# Minibinder design review: a RES domain-containing protein from Bacteroidota

Target sequence: MMVYHLGRSKYATQLTGEGAKLHGGRWNVIGQPCIYTSAARSLCVLEYAANVYLDEIAQDLSFTAYEIPEDGWASFQLKELPAGWMEISSSMFVKEWGTKQLQKYLALKLPSVILPSEFNFLLNPLHPDFKKVHIKEVETFTFDSRIKK

Starting binder: SPYEFPLSPEMTPEEYAAILKKLIEAFRQAVLAGEPKATIREIVRQTKRVLKEAKKNGKASEELWDAFDMFFNSYGLDYLVN

Modelled complex:
């Protein structure tokens, strides 16, 4: 299955999850490396645009396409998700829950807070099966000037 | 605010990058210490202020952009409020 990340082109082939490790994320605590990806390139754009203003968009962006094994992710019913997972600022409870799941599974299929009918995939680069994850494509991207005027 | 560093047009690109990196480290320490969300949001607001002023003054180096992008491109910066 293909999943996508949007970021600076110079880091497009990194498989470390360093940004999330250093700063934390919605679903991970500081100290847990993970790679945040989306099921579609369009969701990558939406997720990126929700976190930065137009004047904060980096130049030289690329999509990285990752291939993950079809049996390589865990999915969750909405009732299984930690309370408050949809909040604008995720709690430490949500981050600790996600970190615990990443310690069990290669990847987590989790709903996007921005578009809950669609999914983000959190990859654990420290998981024993991460060797089954492959970069298949890197494609440059430039925001259309009609987005975030 | 203890996170509001003085900025001026005379500062070098290296000085802007150094301030941004100090704020990113302050963010890490504030999160690890369990500081209030309001404190964490203020640190994030100040990182954006540093980027904005560096760009305005022609001082936004590649080093500054690398630090900013690594900080914001983790899908984890829930504190991206003003």
């Amino acid at each position: 299955m293909m999943v996508y990340h949007l970021g600076r082109s110079k880091y497009a082939t990194q498989l470390t999850g360093e940004g999330a490790k250093l700063h934390g994320g919605r679903w991970n605590v500081i100290g847990q490396p993970c790679i945040y990806t989306s099921a579609a390139r369009s969701l990558c754009v939406l997720e990126y645009a929700a976190n930065v203003y137009l004047d904060e968009i980096a130049q030289d962006l690329s999509f990285t396409a990752y291939e993950i094994p079809e049996d390589g992710w865990a999915s969750f019913q909405l009732k299984e998700l930690p309370a408050g997972w949809m909040e604008i600022s995720s709690s430490m409870f949500v981050k600790e829950w996600g970190t615990k799941q990443l310690q069990k599974y290669l990847a987590l299929k989790l709903p996007s807070v921005i578009l809950p009918s669609e999914f983000n995939f959190l990859l654990n680069p420290l998981h024993p099966d991460f060797k089954k994850v492959h970069i298949k494509e890197v494609e440059t991207f430039t925001f259309d000037s009609r987005i975030k005027k | 605010s203890p996170y509001e560093f003085p900025l001026s047009p005379e500062m070098t690109p290296e000085e802007y990058a150094a301030i941004l990196k100090k704020l990113i480290e302050a963010f890490r320490q504030a999160v690890l210490a369990g500081e209030p969300k309001a404190t964490i949001r203020e640190i994030v607001r100040q990182t954006k202020r540093v980027l904005k002023e560096a760009k305005k003054n022609g001082k936004a180096s590649e080093e500054l952009w690398d630090a900013f992008d690594m900080f914001f491109n983790s899908y984890g910066l829930d504190y991206l409020v003003n």

All structures and effects on binding described here were computational predictions, not measurements.

## Round 1: N73Y and Y75D

Binder Asn73, in helix 3, rested against target Tyr48, while binder Tyr75, in helix 4, grazed target Tyr36. The double mutant underperformed the starting design in silico. It could not be placed reliably on the target, and neither mutation could be blamed alone.

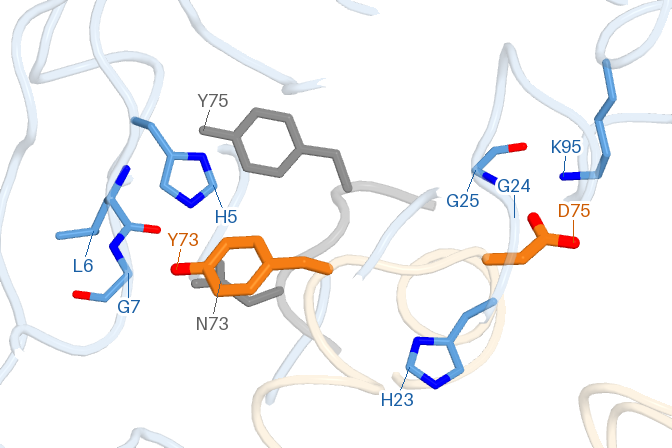
N73Y and Y75D laid onto the earlier pose near target Leu6, His23 and Gly24, with old side chains gray, new ones orange and target residues blue. The close-ups each come from a single predicted structure, whose polar contacts are dashed; the text follows the consensus of the predictions, so the two can differ.

## Round 2: Y75G

Binder Tyr75, with its marginal contact to target Tyr36, became glycine. Predicted affinity increased greatly, and Y75G was carried forward. Gly75 lay lightly against the target around Gly24, Gly25 and Arg26, while binder Asp69 gained a hydrogen bond to target Tyr48 and contact with Ala58. Removing the ring probably let the backbone settle closer to this target loop.

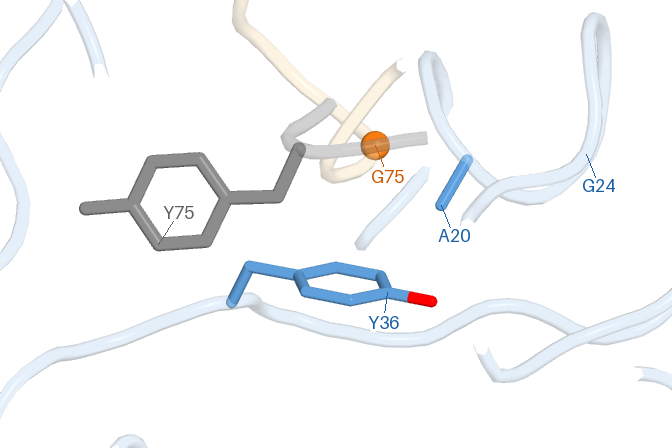
Y75G near target Ala20, Gly24 and Tyr36, with the old binder laid onto the new pose.

## Round 3: L32Y

In binder helix 1, Leu32 made a hydrophobic contact with target Ile30. Tyrosine was strongly disfavored by the calculation relative to the best design so far. No dependable binding geometry emerged; the larger, more rigid side chain may not have fitted beside Ile30.

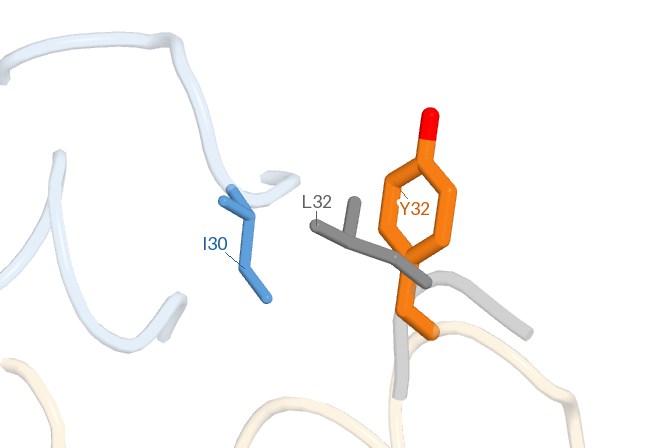
L32Y beside target Ile30.

## Round 4: L32A

The same binder leucine, against target Ile30, was shortened to alanine. The predicted effect was strongly negative. Ala32 made no lasting target contact, and binder Asp78 lost its hydrogen bond to target Ser90 and approached the like-charged Glu47. Together with L32Y, this suggested that the site needed a nonpolar side chain of about leucine's size.

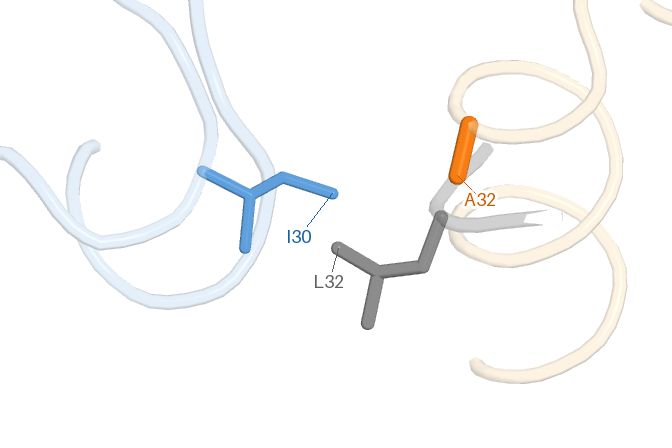
L32A beside target Ile30.

## Round 5: W65Y

Trp65, in binder helix 3, lay across target Glu56, Ile57 and Ala58. Tyrosine was predicted to destabilize the complex. Of those partners it retained only Ala58. Binder Asp69 also lost its contacts with target Tyr48 and Ala58, and binder Phe72 left target Val52, so the cost may have come from unsettling the rest of the helix.

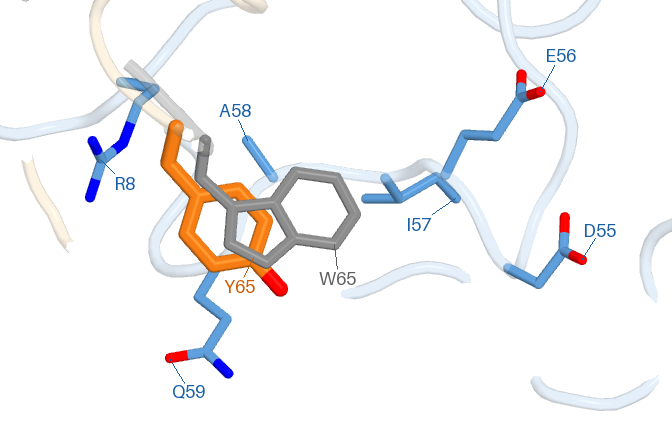
W65Y near target Arg8, Glu56, Ile57 and Ala58.

## Round 6: F68K

Binder Phe68, in helix 3 against target Glu56, was replaced by lysine. Predicted affinity decreased sharply. Lys68 hydrogen-bonded to the Glu56 backbone instead of pairing with its charge, and binder Lys48 and Leu51 lost their packing against that residue. The phenyl ring probably supported a cluster that a flexible, charged chain could not maintain.

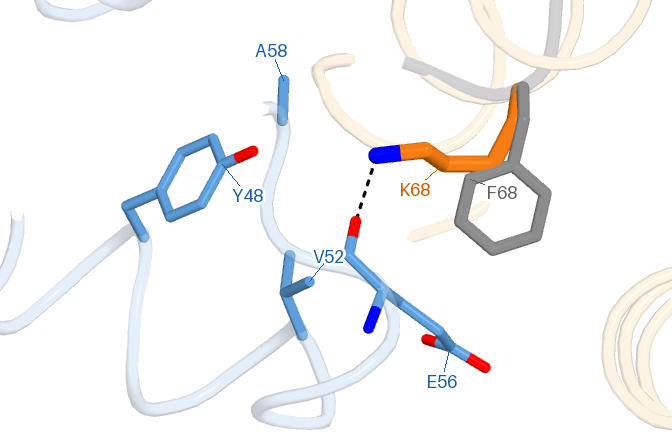
F68K among target Tyr48, Val52, Glu56 and Ala58.

## Round 7: K48M

Lys48, in binder helix 2, lay against target Glu56, formed a salt bridge with it and hydrogen-bonded to the target Asn51 backbone. Methionine underperformed by a wide margin in silico. The binder's placement became uncertain, plausibly because methionine offered similar length but neither a charge nor a side-chain hydrogen-bond donor.

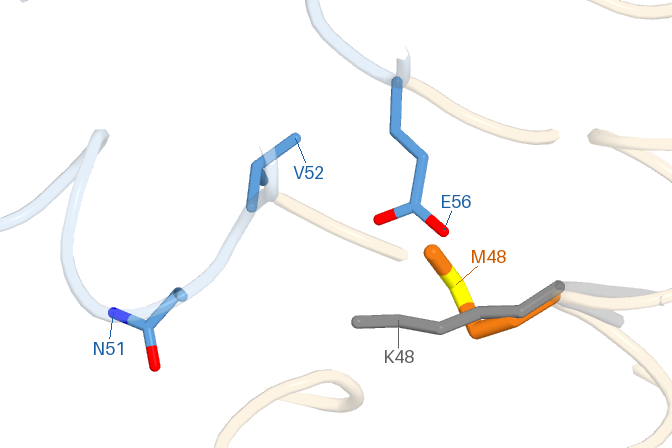
K48M near target Asn51, Val52 and Glu56.

## Round 8: W65M

Binder Trp65, which covered target Glu56 through Ala58, was changed to methionine. The calculation disfavored the mutation. Met65 only brushed target Arg8, and the same contacts of binder Asp69 and Phe72 disappeared as with tyrosine. That shared loss again pointed to a disturbance along helix 3, without establishing that tryptophan itself was required.

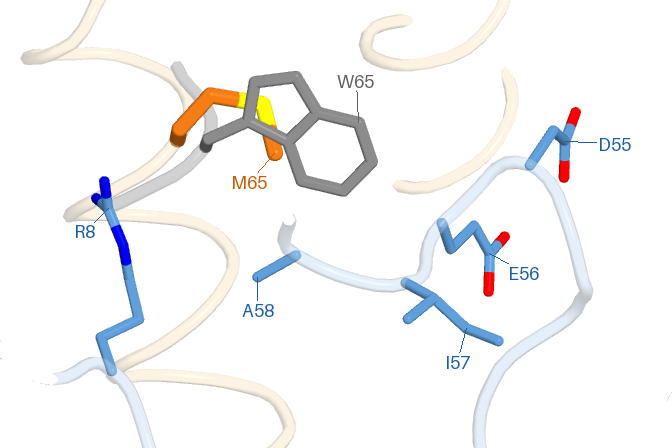
W65M near target Arg8, Glu56, Ile57 and Ala58.

## Round 9: D78W and L80I

Asp78, in binder helix 4, formed salt bridges with target Arg26 and Lys95 and hydrogen bonds with Ser90. Binder Leu80, in the following loop, had no persistent partner. The predicted effect of mutating both was negative. Trp78 lay against target Glu47 and Asn51, while Ile80 skimmed target Ile88 and Ser89. Losing the aspartate's polar network was a likely cost, although the mutations were not separated.

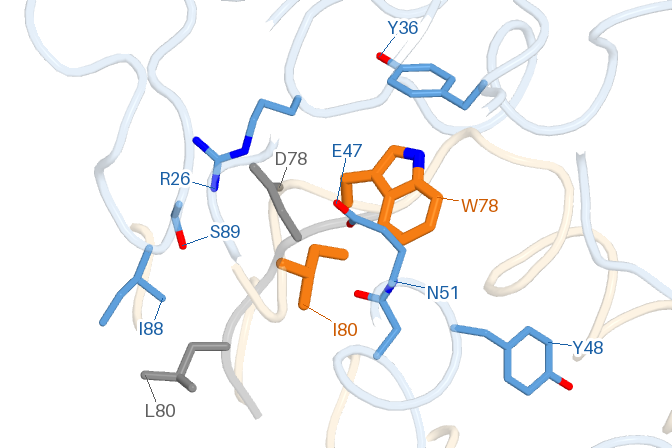
D78W and L80I near target Arg26, Glu47, Asn51, Ile88 and Ser89.

## Round 10: N73F

In the best design so far, binder Asn73 contacted target Tyr48 and hydrogen-bonded to the Leu6 backbone. With phenylalanine, predicted affinity decreased. The ring reached target Tyr48 and Val52, but the Leu6 bond vanished, as did the bond from binder Asp69 to Tyr48. Extra nonpolar contact apparently did not repay those losses.

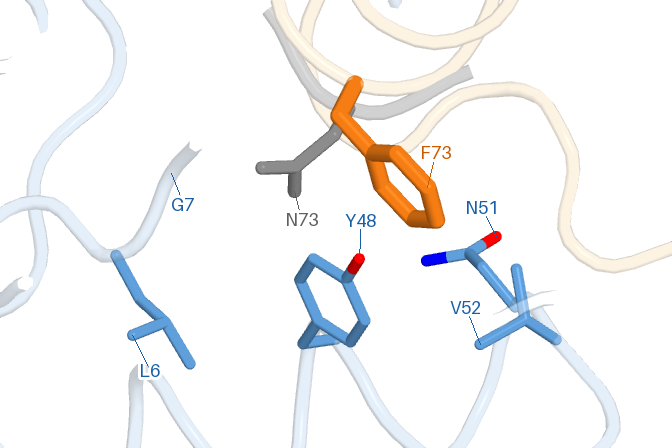
N73F near target Leu6, Tyr48 and Val52.

## Round 11: F72H

Phe72, in binder helix 3, leaned on target Val52 and hydrogen-bonded through its backbone to target Asn51. Histidine left predicted affinity essentially unchanged and was not adopted. Both contacts persisted, suggesting that this site tolerated a smaller, more polar ring.

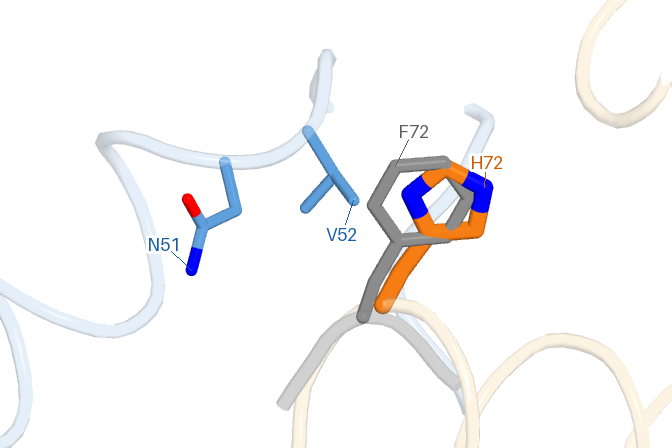
F72H beside target Asn51 and Val52.

## Round 12: G76I

Gly76, in binder helix 4, shared a backbone-to-backbone hydrogen bond with target Arg26. Isoleucine was predicted to destabilize the complex severely. The variant had no trustworthy bound arrangement. A branched side chain probably obstructed the close approach that the two backbones needed.

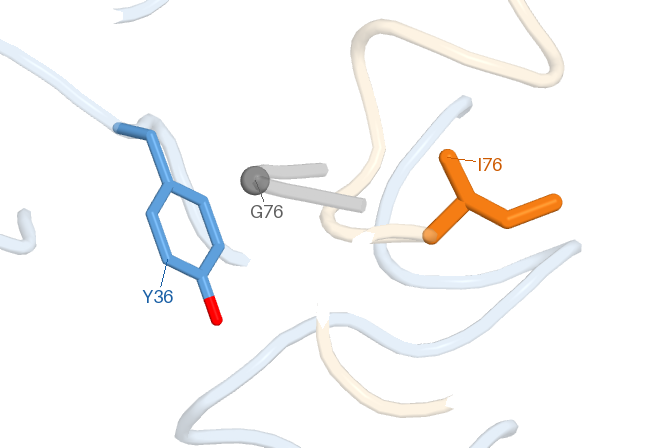
G76I laid onto the earlier pose beside target Tyr36.

## Round 13: E62S

Glu62, in binder helix 3, formed salt bridges with target Arg8 and Lys10. Serine was heavily disfavored by the calculation. Its contacts could not be assigned with confidence, but a short, neutral side chain was presumably a poor substitute for a carboxylate at this basic patch.

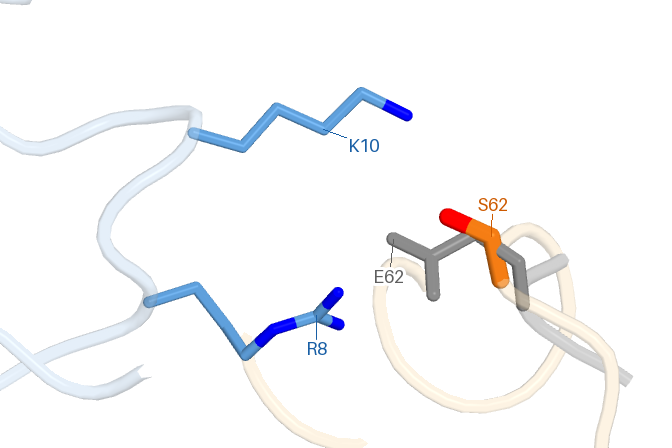
E62S near target Arg8 and Lys10.

## Round 14: F72M

Binder Phe72, the neighbor of target Asn51 and Val52, became methionine. This variant outperformed the best design so far in silico, and F72M was kept. Met72 stayed against Val52, although its backbone bond to Asn51 was not seen. Binder Lys37 gained a salt bridge to target Glu87, and binder Arg41 a hydrogen bond to target Ser89. Both had also appeared in disfavored variants, so they did not explain the gain; the flexible side chain may simply have fitted better.

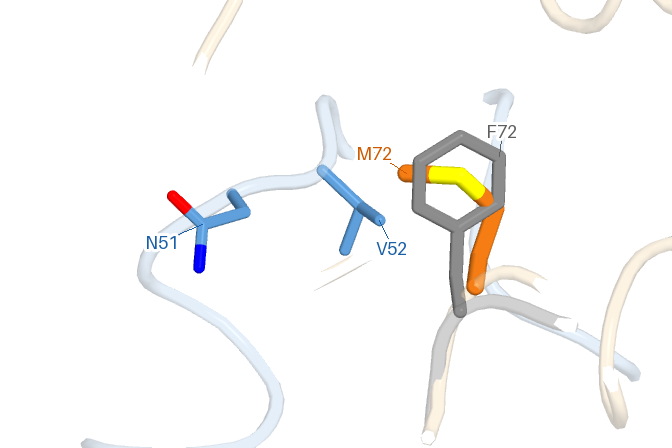
F72M beside target Asn51 and Val52.

## Round 15: R28M

Arg28, in binder helix 1, donated a hydrogen bond to the target Leu22 backbone and lay along target Ile30. Methionine caused a large decrease in predicted affinity. No reliable placement was found, suggesting that nonpolar bulk could not replace the arginine's polar tip.

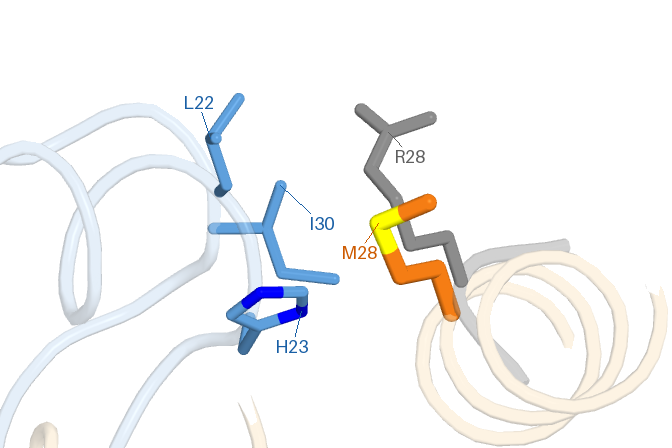
R28M near target Leu22, His23 and Ile30.

## Round 16: L77G

Leu77, in binder helix 4, sat against target Asn51. Glycine was predicted to stabilize the complex, and L77G was carried forward. Gly77 kept only faint contact with Asn51, while binder Arg28 regained packing against target Leu22. Removing a bulky hydrophobic group beside a polar amide may have eased the fit.

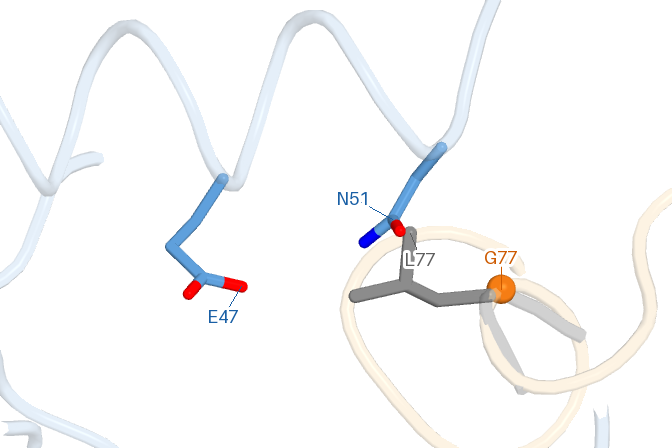
L77G near target Glu47 and Asn51.

## Round 17: W65V and L80A

Binder Trp65 still covered target Glu56 through Ala58, and binder Leu80 now contacted target Ile88. The predicted effect of shrinking both was positive, and both mutations were kept. Val65 lightly touched target Arg8 and Ala58, while Ala80 settled against target Asn51. Unlike in the other position 65 variants, binder residues 69 and 72 held their contacts, which may have helped. Neither mutation could be credited alone, and the background had changed since those earlier rounds.

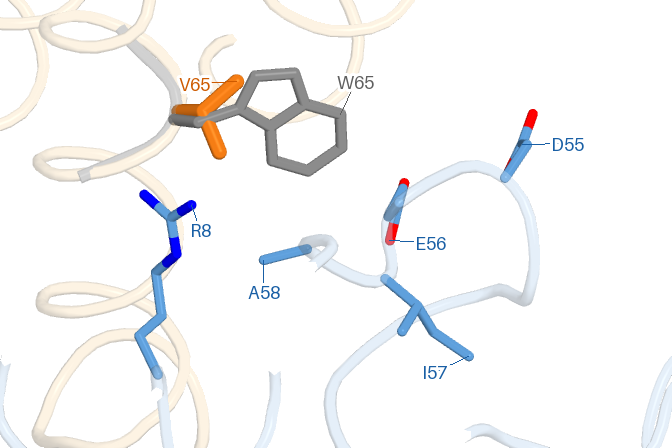
W65V near target Arg8, Glu56, Ile57 and Ala58.

## Round 18: R41D

Arg41, in binder helix 2, hydrogen-bonded to target Ser89 and the Ile88 backbone. Aspartate underperformed in silico. It had no stable target partner, and binder Lys37 lost its bonds to target Glu87 and the Ser89 backbone. The short, acidic side chain probably could not reach this loop and may have diverted Lys37.

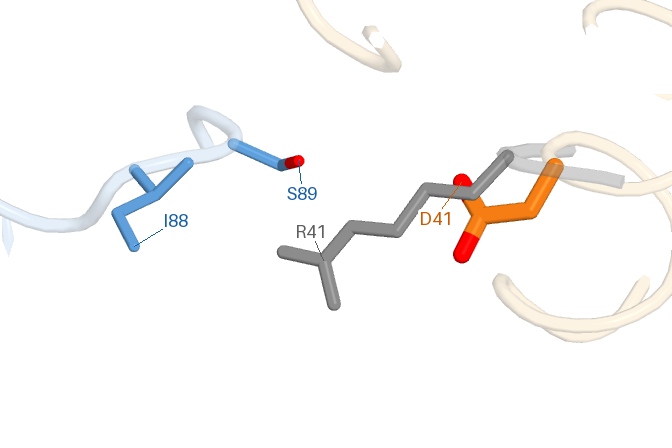
R41D near target Ile88 and Ser89.

## The final design and what the predictions favored

The best design came from round 17 and carried W65V, F72M, Y75G, L77G and L80A. It far outperformed the starting design in silico, with a confidently predicted interface.

Final binder: SPYEFPLSPEMTPEEYAAILKKLIEAFRQAVLAGEPKATIREIVRQTKRVLKEAKKNGKASEELVDAFDMFMNSGGGDYAVN

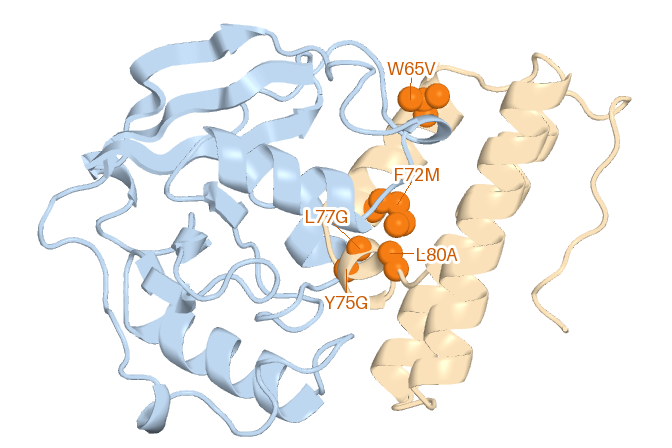
The final complex, with the target pale blue, the binder pale orange and side chains that differ from the start as orange spheres.

The predictions favored charged binder residues matched to their surroundings: acidic Glu62 facing target Arg8 and Lys10, basic Lys48 facing target Glu56, and Arg28 and Arg41 reaching the target backbone at Leu22 and Ile88. Binder Asp78, between target Arg26 and Lys95, also seemed worth keeping, although it was changed only in a pair.

For packing, they favored binder Leu32 against target Ile30, binder Phe68 against target Glu56, and methionine over either ring tried at binder position 72, against target Val52. Binder position 73 fared better with asparagine than phenylalanine. At position 65, tyrosine and methionine were disfavored, while valine was favored together with L80A.

Above all, the calculations favored a binder with little bulk where helix 4 met the target, with glycine at positions 75, 76 and 77. They argued against crowding that stretch, resizing Leu32, or neutralizing or reversing the charged anchors.